Changes to a minibinder against a Bacteroidota DUF4369 domain-containing protein

Target sequence: MEQLTGKLVAISPALANDPIFKQGQIGIIAMADLKSGTANVVFSSGELGRYSSDALLVLKDKRDLYQDIMTGVREMDGDTFRQLLDINMKQEHADYLHQSAAMKIALSNPEVLKHSTVSLEEHLSIDLGKDINHDKVFER

Starting binder sequence: GPEAIKDYVLRARIPDGDKVQDLEVPFTIDESKYDFSDASAFEDPLPITVPREKGPDVTINVVVTEKGPRVVLNDLSVEYELTRVN

Predicted complex (target, then binder):
């Protein structure tokens, strides 16, 4: 199971209500509660927010993103393609400067965001979903 | 400038079954290196992982914010104190 504390996230720009108005902003998971499906997020302002895992966005796995880019390249406009590739190249670096720069690019364009991120809820379910598709997962 | 350099001590008591691991770690933050509109605020000046005999490892991160450093822990049973030292 992946360690979530310290993971960089964005608050979904589509989140309807946030008492501290952090939609579209980047923070760090301070604590995740897998049983309740919530996480506490700290921001550079020093503010703390509590969010459902479906309100938090994480970058897709770099290999999955690369495959999505290459599968869809003929249907993308050039700016979207270049931005997704820039995100993917930044993902080769684990430090927060590269990771945050990648997320900022993702947040700048709804089409890029759609292709480059998944909710934290979906991210966690992907590990469980691998078990649901046993035949295909085991044959990889 | 030198006024942006702050010294801290993190003290933590980490439960490990019937025992407690005591931690005392001094560290320095040069606040001039941090841009609070940018990811540099998330650079951890004190990355530390504390293994335990009876439980998961405890990870301790520090996030430098506009309101000062914040300790980020993966275990709520850990008691800690972050003190600025002049």
């Amino acid at each position: 199971m992946e360690q979530l504390t310290g993971k960089l996230v964005a608050i979904s720009p589509a989140l309807a209500n946030d008492p501290i108005f952090k939609q579209g902003q980047i923070g760090i998971i301070a604590m995740a509660d897998l049983k309740s499906g919530t996480a506490n997020v700290v921001f550079s302002s020093g503010e703390l927010g509590r969010y459902s895992s479906d309100a938090l966005l994480v970058l897709k796995d770099k290999r999955d993103l690369y495959q999505d880019i290459m599968t869809g390249v003929r249907e993308m406009d050039g700016d979207t393609f270049r931005q997704l590739l820039d995100i993917n190249m930044k993902q080769e670096h684990a430090d927060y400067l590269h990771q945050s720069a990648a997320m900022k690019i993702a947040l700048s364009n709804p089409e890029v965001l759609k292709h480059s991120t998944v909710s934290l809820e979906e991210h966690l379910s992907i590990d469980l979903g691998k078990d649901i598709n046993h035949d295909k997962v085991f044959e990889r | 400038g030198p006024e942006a350099i702050k010294d801290y001590v993190l003290r933590a008591r980490i439960p490990d079954g019937d025992k407690v691991q005591d931690l005392e770690v001094p560290f320095t933050i040069d606040e001039s290196k941090y841009d609070f509109s940018d990811a540099s605020a998330f650079e951890d000046p004190l990355p530390i992982t504390v293994p335990r005999e009876k439980g998961p490892d405890v990870t301790i991160n520090v996030v430098v914010t506009e309101k000062g450093p914040r300790v980020v822990l993966n275990d709520l049973s850990v008691e800690y104190e972050l003190t600025r030292v002049n």

All structures and outcomes here come from computed predictions rather than laboratory measurements.

Mutant 1. Does binding to the target get worse or better with the binder change T49->I? Prediction: better, most likely. Position 49, on binder strand 3, makes no lasting target contact as either threonine or isoleucine. The gains appear in a binder loop, where F42 now rests against target L8 and forms a backbone hydrogen bond with target L97, which binder E43 also meets. Isoleucine suits strands and may help position that loop indirectly. This mutant becomes the current lead, on which further changes are made.

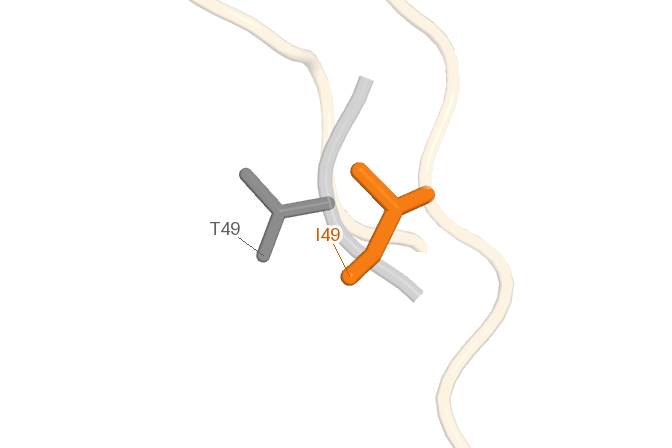
T49->I, with the old side chain gray and the new one orange; target residues, blue in these close-ups, are too distant to appear here. The close-ups each come from a single predicted structure, whose polar contacts are dashed; the description keeps to bonds found in a majority of the models.

Mutant 2. Does V72->Y give the binder better affinity than the current lead has? Prediction: no, far poorer affinity. V72, on binder strand 5, sits against target T5 and A30. With tyrosine there, the binder cannot be placed reliably on the target. The much larger ring may be hard to accommodate among its present neighbors. The current lead is unchanged.

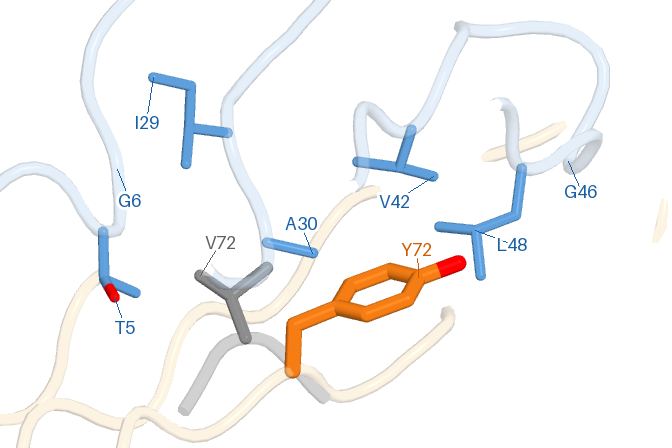
V72->Y, with target T5, A30, V42 and nearby residues.

Mutant 3. What happens to affinity when N61->V is introduced into the binder? Prediction: affinity falls. N61, on binder strand 4, has no consistent target partner, and valine only grazes target T5 and G6. Binder V63 gains contact with target V42, but binder F42 loses its links to target L8 and L97, and binder S40 loses a backbone hydrogen bond to target S100. The losses in the loop seem to outweigh the gain on the strand, and the mutant is set aside.

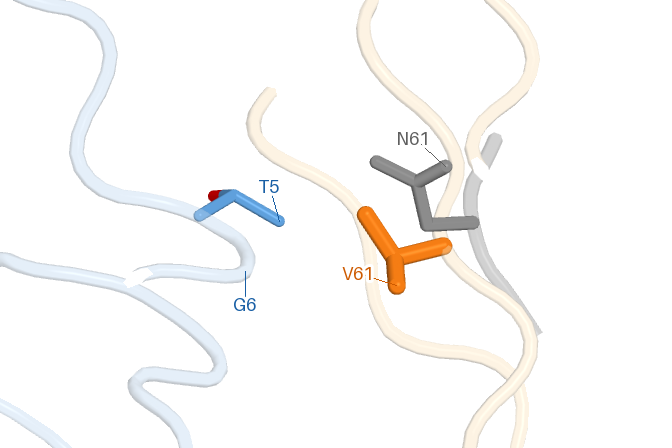
N61->V beside target T5 and G6.

Mutant 4. Is the binder improved by A39->P and A41->S? Prediction: it appears not; binding worsens sharply. Both binder alanines lie in a loop and touch the target lightly, A39 at target I26 and S44, and A41 at target L97 and S100. The mutant has no dependable bound structure. Proline restricts the backbone and serine adds a polar hydroxyl, so either could disturb the loop. Neither is kept.

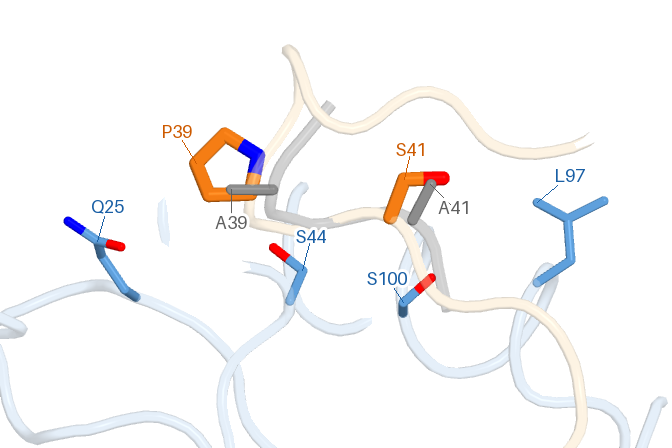
A39->P and A41->S, with target Q25, S44, L97 and S100.

Mutant 5. With P45->V, N61->V and V72->Y, would the binder lose grip on the target? Prediction: yes, its grip would loosen. Binder loop position 45 contacts target Y96 as either proline or valine. Binder V61 now lies against target T5 and G6, while binder position 72 keeps target A30 and trades T5 for V42. The tyrosine can therefore fit in this company. However, binder F42 loses target L8 and Y96, and binder S40 loses its hydrogen bond to target S100, which may explain the decline. The current lead stands.

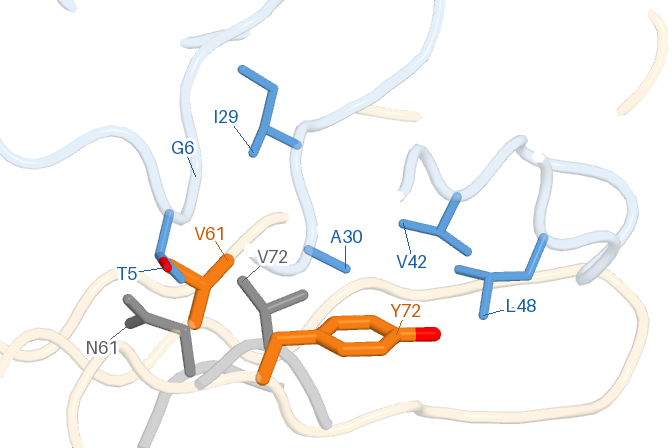
V72->Y and N61->V, with target residues including T5, G6, A30 and V42.

Mutant 6. Is binding better or worse with T65->Y, E66->T and K67->T? Prediction: much worse, most likely. In the current lead, this binder loop follows target S44, S45 and G46. Binder T65 rests on S44 and G46, binder E66 meets S45 and makes a backbone hydrogen bond with S44, and binder K67 brushes the same stretch. No trustworthy complex emerges for the mutant. Replacing three consecutive residues may spoil a close backbone match, and all three changes are dropped.

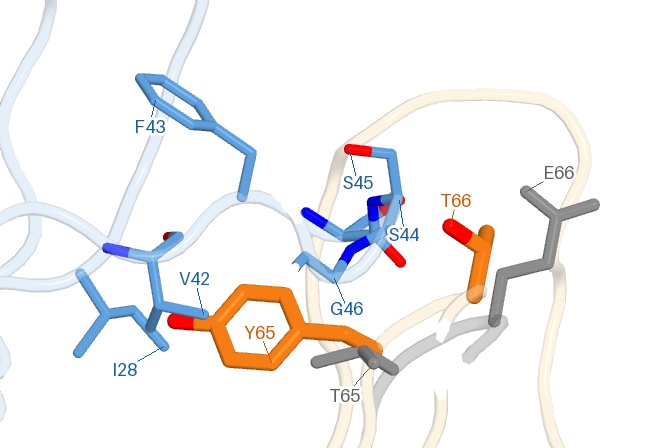
T65->Y and E66->T laid onto the current lead's pose, near target S44, S45 and G46.

Mutant 7. Do A41->N, R70->V and L73->V give better affinity than the current lead has? Prediction: no, much poorer affinity. On binder strand 5, R70 lies against target V42 and hydrogen bonds to the backbone of target G46. Valine is short and nonpolar, so it loses that bond and scarcely reaches V42. Binder positions 41 and 73 have little contact before or after. Binder F42 also loses target L8 and Y96, and new contacts from binder N61 and N74 apparently do not compensate. No single change can be blamed, and none is retained.

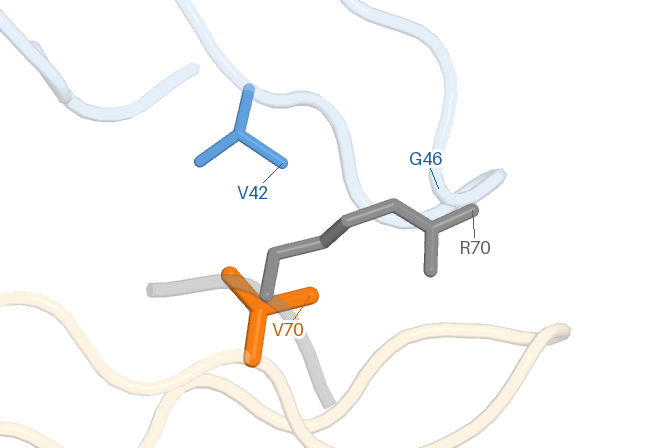
R70->V next to target V42 and G46.

Mutant 8. What happens to affinity when A39->N and V72->Y are introduced together? Prediction: affinity falls steeply. Before the changes, binder A39 skims target I26 and S44, and binder V72 contacts target T5 and A30. Afterward, the binder's placement is uncertain. V72->Y alone has the same effect on this lead, so the result says little about asparagine at 39. The pair is discarded.

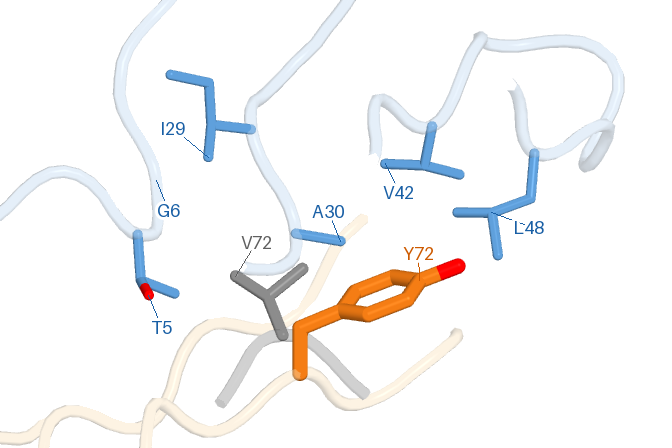
V72->Y among target T5, G6, I29, A30, V42 and L48.

Mutant 9. Is the binder improved by P47->K and N61->V? Prediction: it appears so. Neither original residue holds a target contact. Now K47, on binder strand 3, just reaches target T5, and binder V61 settles against it. Binder F36, S40 and V63 gain contacts with target S44, I26 and V42, respectively, although the loop contacts gained in mutant 1 disappear. Since N61->V alone does worse, P47->K makes the difference in this pairing, perhaps because removing proline lets the strand adjust. Both changes join T49->I in the current lead.

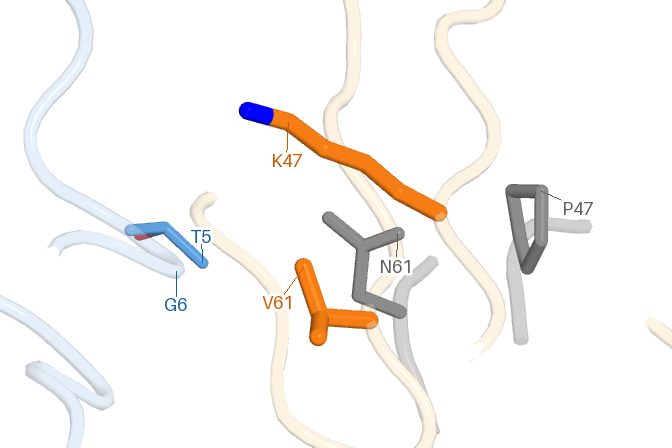
N61->V and P47->K, with target T5 and G6.

Mutant 10. If F36->Y and R70->D were made, would the binder lose grip? Prediction: yes, its grip would loosen greatly. Binder loop position 36 exchanges packing against target S44 for a backbone hydrogen bond to it. At binder position 70, aspartate loses arginine's hydrogen bond to target G46 and only brushes target V42. It also puts a negative charge near target E47, which may be unfavorable, though the two changes are not tested separately. The current lead stays.

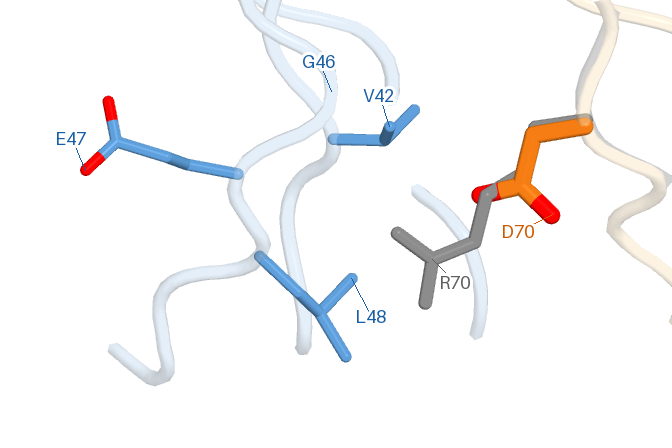
R70->D, with target V42, G46, E47 and L48.

Mutant 11. Does binding get worse or better with A41->Y, E43->A and T65->Y? Prediction: far worse, most likely. Both new binder loop tyrosines add contacts: Y41 reaches target L97, and Y65 adds target F43 to S44 and G46. Binder position 43 remains marginal. Yet binder E66 loses its backbone hydrogen bond with target S44, and binder F36 and V63 part from target S44 and V42, respectively. The added bulk may displace a closer fit, and the changes are not carried forward.

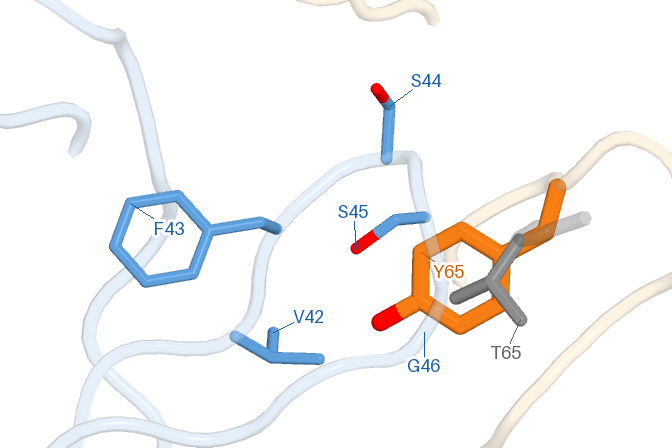
T65->Y beside the target stretch from V42 to G46.

Mutant 12. Do P45->V, V72->Y and L73->T give better affinity than the current lead has? Prediction: yes, better affinity. Binder V45 keeps target Y96 and adds I28, while binder Y72 keeps target A30 and adds V42, so both cover more nonpolar surface. Binder position 73 still makes only glancing contact. Binder A39, E43 and V61 gain target Q25, L97 and G6, respectively, while the losses include binder R70's hydrogen bond to target G46. As in mutant 5, Y72 fits alongside V45 and V61, suggesting that it depends on its neighbors. All three changes enter the current lead.

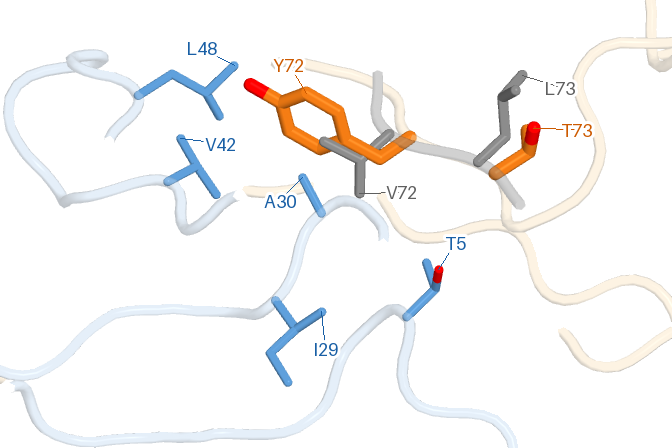
V72->Y and L73->T, with target T5, I29, A30, V42 and L48.

Mutant 13. How does affinity respond to A39->K and T59->I? Prediction: affinity falls. Binder K39 keeps alanine's contact with target Q25 and adds a backbone hydrogen bond to target S44. On binder strand 4, I59 keeps threonine's contact with target T5 and adds Q3. These gains do not explain the decline. The current lead keeps A39 and T59.

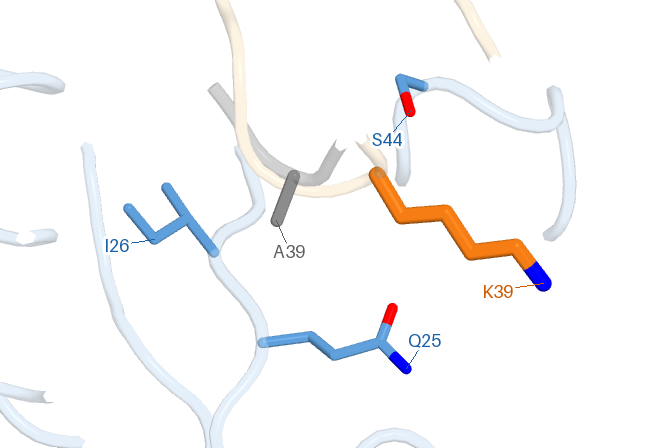
A39->K near target Q25, I26 and S44.

Mutant 14. Is the binder improved by V45->R, V61->A and E66->G? Prediction: it appears not; binding worsens greatly. In the current lead, V45 covers target I28 and Y96, V61 covers target T5 and G6, and E66 pairs with the backbone of target S44. The mutant yields no reliable bound arrangement. Arginine brings charge to a nonpolar patch, alanine fills less space and glycine makes a loop more flexible, so any of them could contribute. None is adopted.

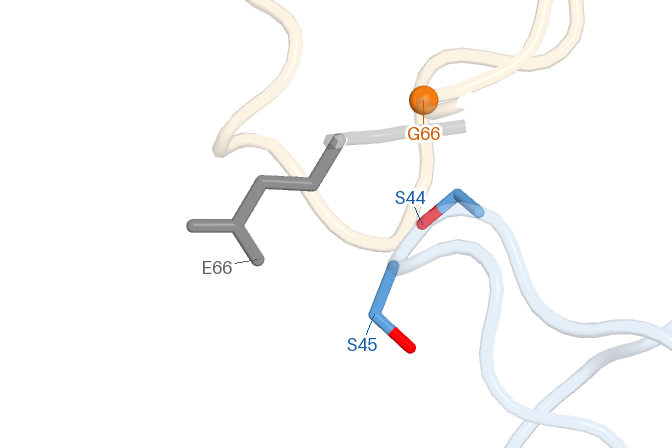
E66->G beside target S44 and S45.

Mutant 15. Would the binder lose grip with V61->L, K67->N and N74->L? Prediction: yes, its grip would loosen severely. Binder V61 fits against target T5 and G6, while in the binder's loops K67 grazes target S45 and N74 hydrogen bonds to target Q3. How the mutant would sit is unclear. Leucine may be too long at 61, and at 74 its side chain cannot form hydrogen bonds. The current lead is retained.

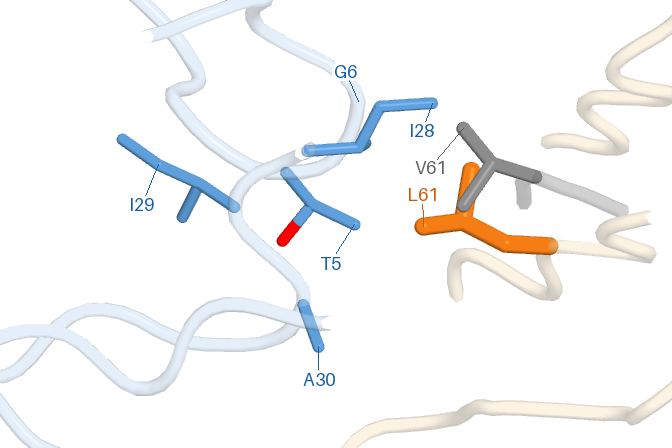
V61->L, with target T5, G6, I28, I29 and A30.

Mutant 16. Is binding worse or better with F42->M and Y72->G? Prediction: much worse, most likely. Binder F42 spreads across target I26, G27, I28, F43 and S44, whereas the slimmer methionine gives up I26 and G27. Glycine at binder position 72 loses target V42 and hardly meets A30. Hydrogen bonds appear from binder T59, R70 and T73, but seem unable to replace the packing of two aromatic rings. Both rings stay in the current lead.

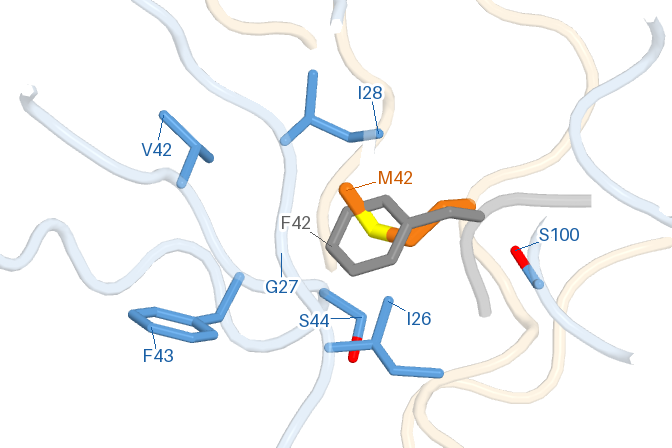
F42->M, with target residues including I26, G27, I28, F43 and S44.

Mutant 17. Does A39->F give better affinity than the current lead has? Prediction: no, about equal affinity. This binder loop position trades contact with target Q25 for contact with target I26 and K104. There appears to be room for a ring, but little net benefit, so the current lead keeps alanine.

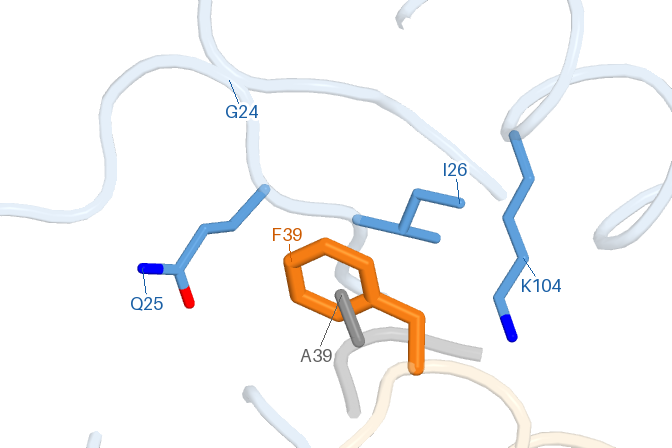
A39->F, with target G24, Q25, I26 and K104.

The best design overall is mutant 12, which carries P45->V, P47->K, T49->I, N61->V, V72->Y and L73->T. It is predicted to bind far better than the starting binder, and its interface is modeled with confidence.

Final binder sequence: GPEAIKDYVLRARIPDGDKVQDLEVPFTIDESKYDFSDASAFEDVLKIIVPREKGPDVTIVVVVTEKGPRVYTNDLSVEYELTRVN

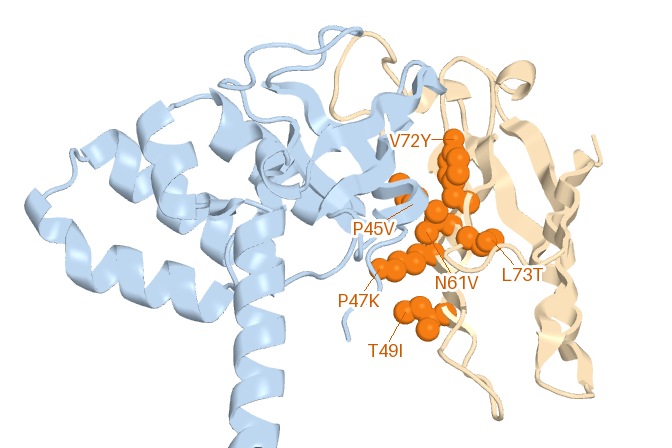
The whole final complex, with the target pale blue, the binder pale orange and side chains that differ from the start as orange spheres.

Against this target, the predictions favor a binder that covers the strand surface around target I26, I28, A30 and V42 with nonpolar side chains. In the best design, binder F42 and Y72 supply aromatic rings, compact valines at 45, 61 and 63 extend the packing, and binder L76 meets target M31. These preferences depend on context, since V61 and Y72 each do worse when introduced alone. On binder strand 3, isoleucine at 49 and lysine in place of proline at 47 are favored despite little direct contact.

Around that patch, the favored design has backbone hydrogen bonds from binder F36 and E66 to target S44, a salt bridge from binder D38 to target K104, and a hydrogen bond from binder N74 to target Q3. Binder position 39 accepts alanine or phenylalanine. The predictions disfavor mutants with tyrosine at binder position 65, glycine at 66, arginine at 45, alanine or leucine at 61, valine or aspartate at 70, or both rings removed from 42 and 72. Each of those warnings comes from changes made together, so it applies most firmly to the combination tried.